Reshaping a nanobody interface against the toxin YoeB

The surface that this nanobody covered on toxin YoeB, from a Candidatus Uhrbacteria bacterium, consisted mainly of β-strands and an adjoining loop. The strands offered hydrophobic side chains among basic ones, while the loop offered a proline and several hydrogen-bonding groups. All structures and outcomes described here were predicted computationally, and none was tested by experiment.

Target sequence: MPPEILRITEKKHIIPYLEARQLMQQYEKVKAQLLSGDTFRTSFKELNPQNSGIWSFRINKQFRAHSIFNGNTLRVYKIDNHQ

Starting nanobody: QVQLVESGGGLVQAGGSLRLSCTASGRTDDIDQLAWFRQAPGKERDRVSAIGWDGSPTWYHDSVKGRFTISRDNAKNTVYLQMNSLKPEDTAVYYCAAYDTSGDGPYGVTIYWGQGTQVTVSS

Here is the predicted structure of the unmutated complex.
């Protein structure tokens, strides 16, 4: 079970990356879903190793975000292009 | 590159205590947090506890809450795991880990690992 998500933050390069690829609207929708506790539509999944605290979620069919929990804050550090 | 060196492992009777240390050196500018993992024979490596680079504990596995305490000495660039009320099921190799989220590793994170230190808790 993931920790409750009380806040989502981004490393400084994340928002410019999303803006350049016209992904901000989809990303904001996914963040709202995560903050509301609705995680299954976003494919929110913890990555290896076991209990790593590193979580991935889907923005759309092509892009995923990778993030790390610090307490109840989820910090997005990378956007991955799923090719 | 980050180097991690663990120490403090050993043999202890159930109910006893040990304190593990992990000293980090090298390029630490992009380390997001430090963690202790453990791996028992036949099991996957599993996270025990984590602490942010700012020294705030961020996570404990339910199996160790109330018994283990993670802390950091900023002056020595060293992270500790104080393990109290040890049980035989705590027997494992304990690894220090550093998460670097700026790298080109899988999922954009590189985890640097120490060599591991053996903790054995006899019944």
């Amino acid at each position: 079970m993931p920790p409750e998500i009380l806040r989502i933050t981004e490393k400084k390069h994340i928002i410019p990356y999303l803006e350049a690829r016209q992904l901000m609207q989809q990303y904001e929708k996914v963040k709202a879903q995560l903050l509301s506790g609705d995680t299954f539509r976003t494919s929110f999944k913890e990555l290896n190793p076991q209990n790593s605290g590193i979580w991935s979620f889907r923005i759309n069919k092509q892009f995923r975000a990778h993030s790390i929990f610090n307490g109840n804050t989820l910090r997005v550090y990378k956007i991955d292009n799923h090719q | 590159q980050v180097q991690l060196v663990e120490s403090g492992g050993g043999l202890v009777q159930a109910g006893g205590s040990l304190r593990l240390s992990c000293t980090a050196s090298g390029r630490t500018d992009d380390i997001d947090q430090l963690a202790w993992f453990r791996q028992a024979p036949g099991k996957e490596r599993d996270r025990v506890s984590a602490i942010g680079w700012d020294g705030s504990p961020t996570w404990y596995h339910d199996s160790v809450k109330g018994r283990f305490t993670i802390s950091r000495d900023n002056a020595k660039n060293t992270v500790y795991l104080q393990m109290n009320s040890l049980k035989p099921e705590d027997t494992a190799v304990y690894y220090c880990a550093a998460y670097d989220t700026s790298g080109d590793g899988p999922y954009g994170v590189t985890i640097y690992w120490g060599q591991g230190t053996q903790v054995t808790v006899s019944s």

Numbering runs sequentially along each chain, not by an antibody scheme. In the starting model, the binder's Phe37, Ile111 and Trp113 gathered around target Pro49, while its Asp46 and Arg47 hydrogen-bonded to the target loop from Gln50 to Ser52. The binder's three variable loops, CDR1 to CDR3, reached the strands. Each trial altered the best design so far, called the template, and was judged against it.

Trial 1 combined Tyr99Ile and Tyr107His in CDR3 and was predicted to diminish binding. Tyr99 had rested against target Ser52 and Ile54 and hydrogen-bonded to the Ser52 backbone; isoleucine, shorter and nonpolar, only grazed target Ile68. His107 kept the tyrosine's contacts with target Leu47, His66 and Tyr77, but the binder shifted, and its Phe37 and Asp46 lost hold of target Pro49 and Gln50.

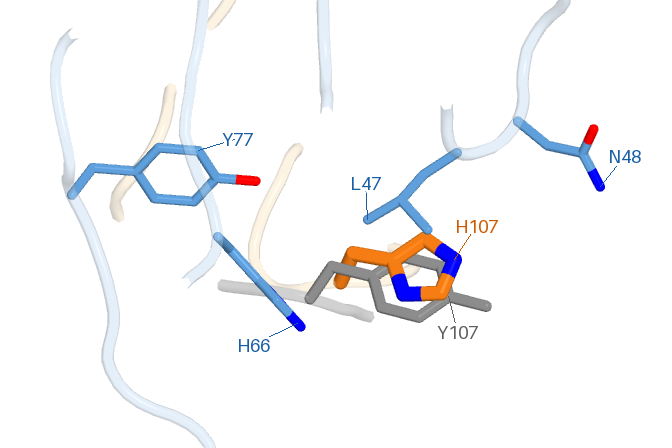
Tyr107His beside target Leu47, His66 and Tyr77, with the old side chain in gray, the new one in orange and target residues in blue. Throughout, dashed lines are the polar contacts of just the one model drawn; the text goes by what most predictions agree on, which may be fewer bonds.

Trial 2, Tyr99Arg with Tyr107His, was strongly disfavored by the calculation. No reliable binding arrangement emerged, so contacts could not be compared. Since only position 99 differed from trial 1, arginine appeared less suitable there than isoleucine, perhaps because it brought a charge beside target Ile54.

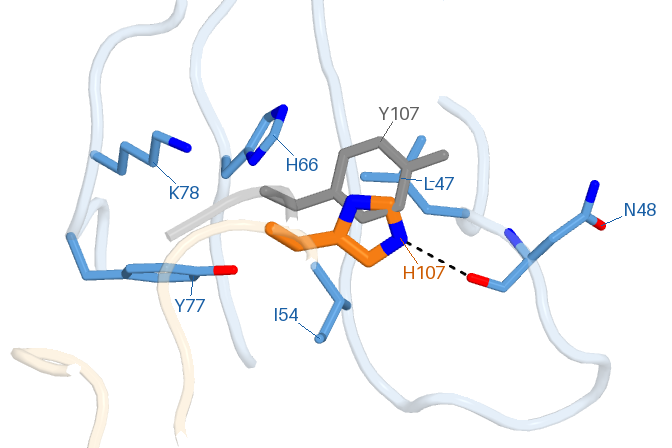
Tyr107His with target Leu47, Ile54, His66 and Tyr77.

With Thr58His, Tyr99Leu and Thr101Leu, the design in trial 3 was much less likely to bind, by the model. Its placement was uncertain. Thr58 had touched target Asn70, and Thr101 had hydrogen-bonded to target Lys11 while lying against Tyr77. Leucine cannot replace a hydroxyl's hydrogen bonds, a plausible cost at both 99 and 101.

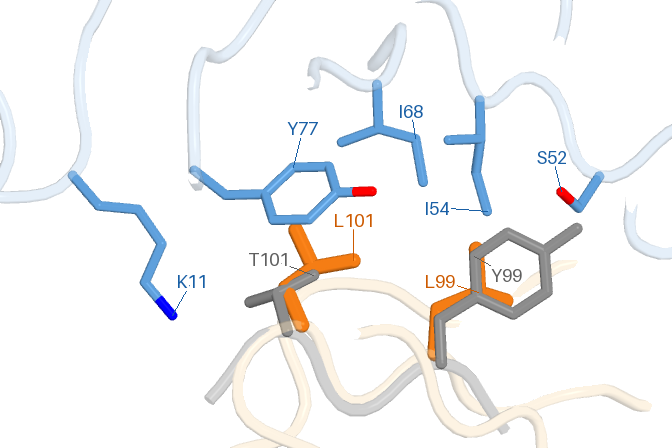
Thr101Leu and Tyr99Leu near target Lys11, Ser52, Ile54 and Tyr77.

In trial 4, Asp32Glu in CDR1 and Gly52Ala in CDR2 were expected to enhance affinity. Glu32 retained the aspartate's salt bridge to target Arg75, and Ala52 brushed target Asn70, where glycine had made no steady contact. Glutamate's extra methylene may have eased the reach to the arginine, although the two changes were not separated. This design became the template.

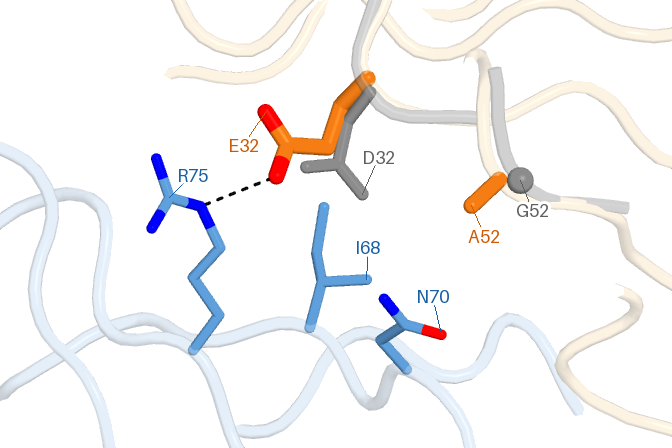
Asp32Glu and Gly52Ala with target Ile68, Asn70 and Arg75.

Trial 5 introduced Glu32Asp and Ser102Asp, and the variant was predicted to bind more weakly. The shorter acid still paired with target Arg75, and position 102 made no lasting contact before or after. Elsewhere, binder Pro57 replaced Thr58 against target Asn70, and binder Trp59 left target Asn51, suggesting a small rearrangement of CDR2.

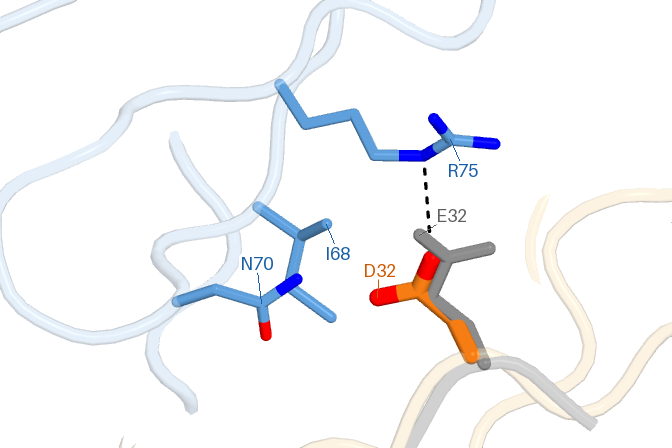
Glu32Asp beside target Ile68, Asn70 and Arg75.

Ile31Val and Glu32Asp, in trial 6, were expected to reduce affinity. Neither residue at 31 steadily touched the target, and the salt bridge survived, but binder Phe37 and Asp46 parted from target Pro49 and Gln50. Together with trial 5, this suggested that the length of the acid at 32 mattered.

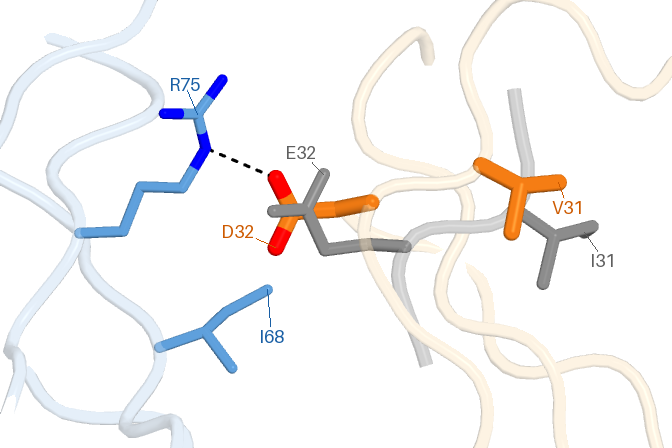
Glu32Asp and Ile31Val near target Ile68 and Arg75.

Trial 7 paired Tyr99Gly with Tyr107Trp and was predicted to diminish binding sharply. Tryptophan preserved the contacts with target Leu47, His66 and Tyr77. Glycine, having no side chain, gave up target Ser52 and Ile54, and binder Phe37 and Asp46 again lost Pro49 and Gln50 in the target loop. Position 99 was therefore the likelier cause.

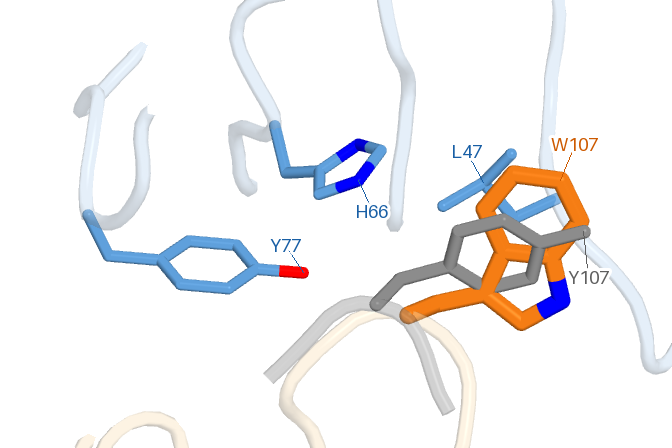
Tyr107Trp with target Leu47, His66 and Tyr77.

For trial 8, Ser102Asp and Val109Ile were predicted to boost binding. Ile109 lay against target Ile54 and Tyr77 as valine had, and its extra carbon may have filled that hydrophobic patch better. Asp102 gained a marginal contact with the oppositely charged target Lys11. Ser102Asp had also appeared in the disfavored trial 5, so its own value was uncertain. Both changes entered the template.

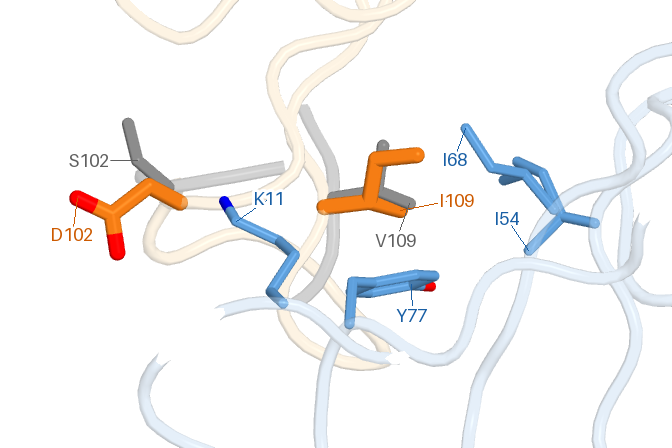
Val109Ile and Ser102Asp among target Lys11, Ile54, Ile68 and Tyr77.

Trial 9, Asp54Val with Tyr107Lys, left predicted binding essentially unchanged. Binder position 54 had no steady contact in either form. Lys107 surrendered the tyrosine's contacts and only skimmed target Lys78, while binder Thr58 and Trp59 also disengaged. New contacts, from binder Pro57 to target Asn70 and Gly71 and from binder Thr101 to target Lys11, may have compensated. The template was retained.

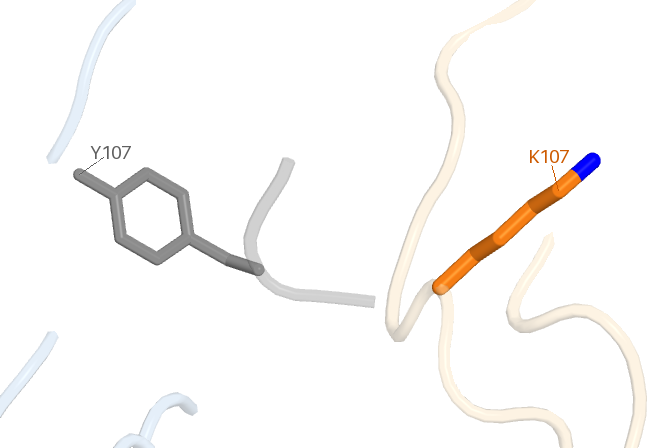
Tyr107Lys, with the old binder laid onto the new pose and no target residue close enough to draw.

Tyr99His and Asp102Asn made up trial 10, which was expected to reduce affinity greatly. Asn102 stayed in light contact with target Lys11. Histidine, although aromatic and polar, kept none of the tyrosine's contacts, perhaps for lack of reach, and binder Phe37 and Asp46 slipped from target Pro49 and Gln50.

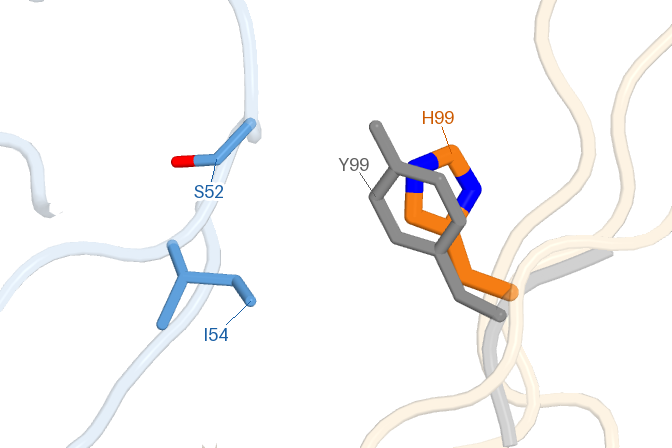
Tyr99His beside target Ser52 and Ile54.

In trial 11, Tyr99Pro and Ile109Leu made the design less likely to bind, by the model. Proline lost the contacts with target Ser52 and Ile54. Leu109 kept target Ile54 but not Tyr77, suggesting that a β-branched side chain, as in valine or isoleucine, spanned those two residues better.

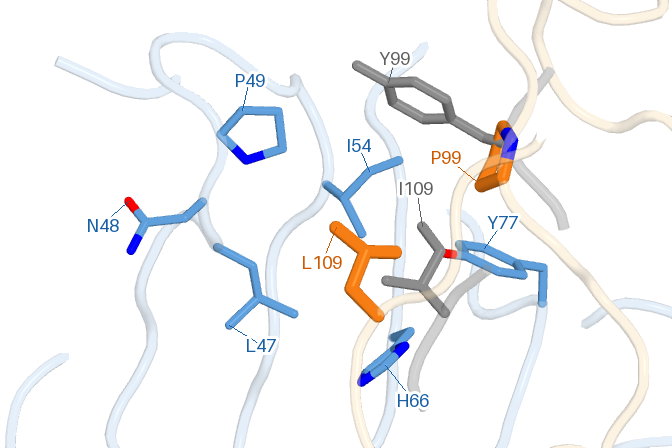
Ile109Leu and Tyr99Pro near target Pro49, Ile54 and Tyr77, with the old binder laid onto the new pose.

Trial 12 tested Tyr99Glu and Tyr107Phe, a pair heavily disfavored by the calculation. The model could not settle on a complex. Phenylalanine removed only a hydroxyl from the ring that had met target Leu47 and His66, whereas glutamate put a charge in place of the ring beside target Ile54, presumably the greater disturbance.

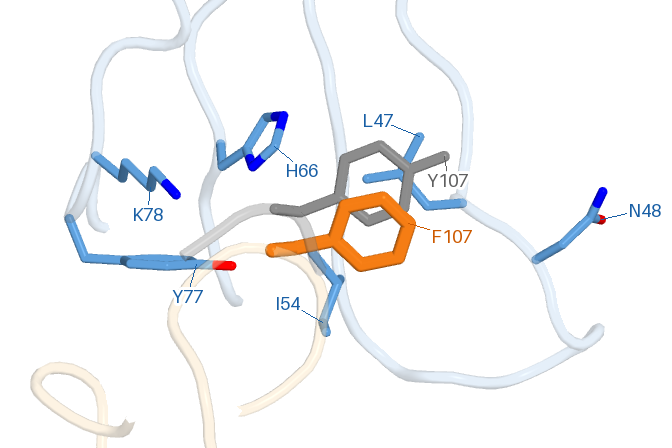
Tyr107Phe with target Leu47, Ile54, His66 and Tyr77.

The variant in trial 13 carried Asp102Ser and Tyr107Gly and was predicted to bind more weakly. Serine lost the faint contact with target Lys11. Gly107 retained the hydrogen bond to target Tyr77, which required only the binder's backbone, but had no side chain to cover target Leu47 and His66.

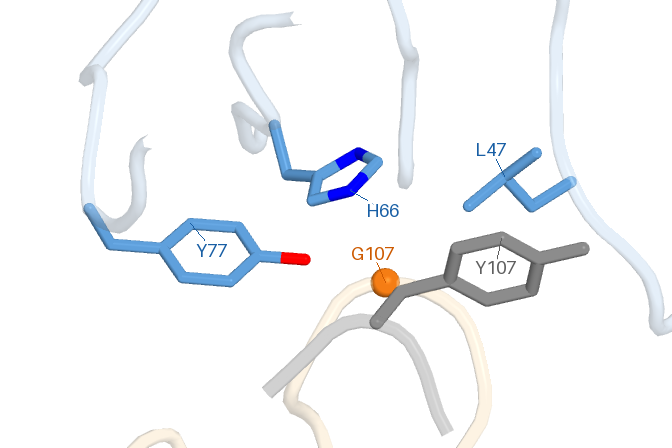
Tyr107Gly beside target Leu47, His66 and Tyr77.

Trial 14 brought together Pro57Gly, Asp104Pro and Tyr107Lys, and the result was predicted to bind more tightly. Lys107 gave up target His66 but, unlike in trial 9, kept both target Leu47 and the backbone hydrogen bond to Tyr77. Gly57 came into slight contact with target Asn70, while position 104 still had no steady partner. Binder Ser56 gained a hydrogen bond to target Asn70, binder Gly105 a backbone hydrogen bond to target Lys78, and binder Asp30 a salt bridge to target Lys11, although the binder's Gln33, Thr58 and Trp59 lost packing contacts. Because glycine loosens a backbone and proline restricts it, the benefit may have come from reshaped loops. All three changes were carried forward.

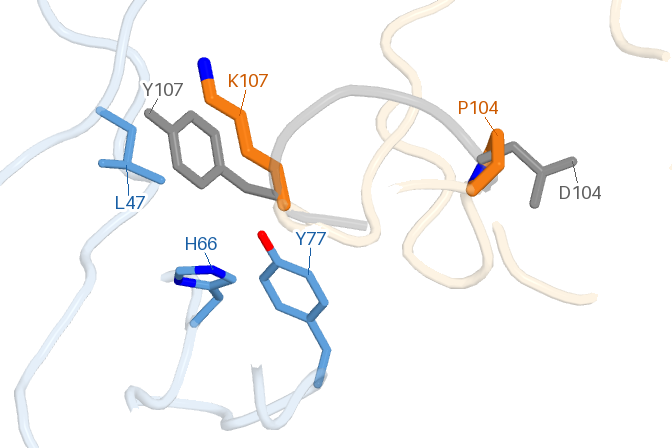
Tyr107Lys and Asp104Pro with target Leu47, His66 and Tyr77.

Thr101Asn and Ile111Val, in trial 15, made binding far less likely, by the model. No dependable complex was obtained. Thr101 had served target Lys11 and Tyr77, and Ile111 had helped enclose target Pro49. A more polar residue at the first site or a smaller one at the second may have spoiled the fit.

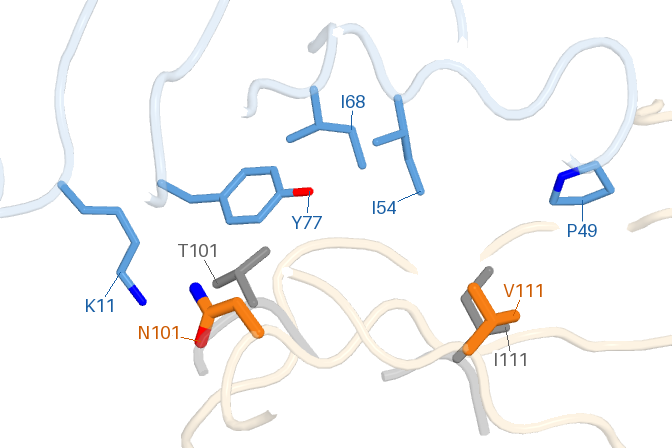
Thr101Asn and Ile111Val among target Lys11, Pro49, Ile54 and Tyr77.

Trial 16 applied Glu32Asp and Lys107Tyr and was expected to reduce affinity markedly. Asp32 kept the salt bridge but lost the glutamate's packing against target Ile68 and Arg75. Tyr107 regained target His66, and some contacts formed elsewhere, yet binder Asp30, Phe37 and Asp46 lost interactions with target Lys11, Pro49 and Gln50, respectively. Local gains apparently did not offset these scattered losses.

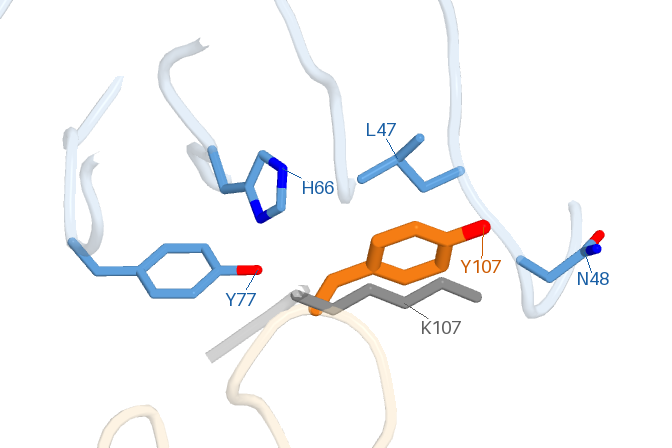
Lys107Tyr near target Leu47, Asn48, His66 and Tyr77.

In trial 17, Ser56Asn and Gly108Asn were predicted to diminish binding substantially. Asn56 lost the serine's hydrogen bond to target Asn70, although binder Gln33 gained one there. Asn108 pressed against target Lys78, which glycine had only grazed, but the backbone hydrogen bonds from binder Gly105, Pro106 and Lys107 to target Lys78, His66 and Tyr77 all disappeared. A side chain at 108 may have kept CDR3 from lying close to the strands.

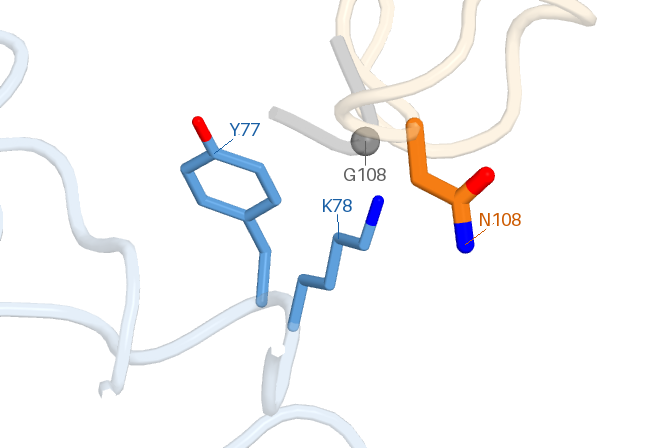
Gly108Asn beside target Tyr77 and Lys78.

The best design overall was that of trial 14, carrying Asp32Glu, Gly52Ala, Pro57Gly, Ser102Asp, Asp104Pro, Tyr107Lys and Val109Ile. It was predicted to bind far more tightly than the starting nanobody, and its interface was modelled with confidence.

Final nanobody: QVQLVESGGGLVQAGGSLRLSCTASGRTDDIEQLAWFRQAPGKERDRVSAIAWDGSGTWYHDSVKGRFTISRDNAKNTVYLQMNSLKPEDTAVYYCAAYDTDGPGPKGITIYWGQGTQVTVSS

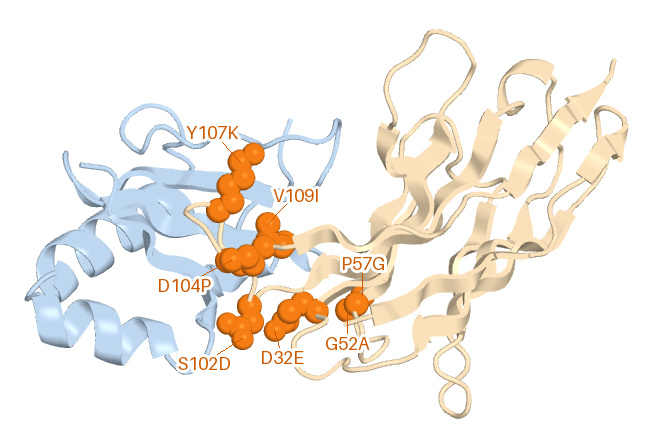
The whole final complex, with the target in pale blue, the binder in pale orange and side chains that differ from the start as orange spheres.

Taken together, the predictions favored a binder that held the target's loop and strands at once. At the loop, this meant hydrophobic binder residues Phe37, Ile111 and Trp113 around target Pro49, hydrogen bonds from binder Asp46 and Arg47, and a tyrosine at 99 able both to cover target Ile54 and to bond to the Ser52 backbone. On the strands, they favored glutamate at binder position 32 against target Arg75 and a β-branched hydrophobic residue at 109 against target Ile54 and Tyr77. Binder Asp30 and Thr101 supplied acidic and polar partners for target Lys11, and binder Ser56 a small polar partner for target Asn70. Position 107 accepted tyrosine or lysine, with lysine favored in the company of Gly57 and Pro104.

The predictions argued against replacing binder Tyr99 or Thr101, shortening Glu32 or Ile111, removing the side chain at 107, or adding one at Gly108, beside the backbone hydrogen bonds of CDR3. Since every trial combined changes, these preferences remained inferences, best supported at positions 99 and 32, where the same pattern recurred with different accompanying changes.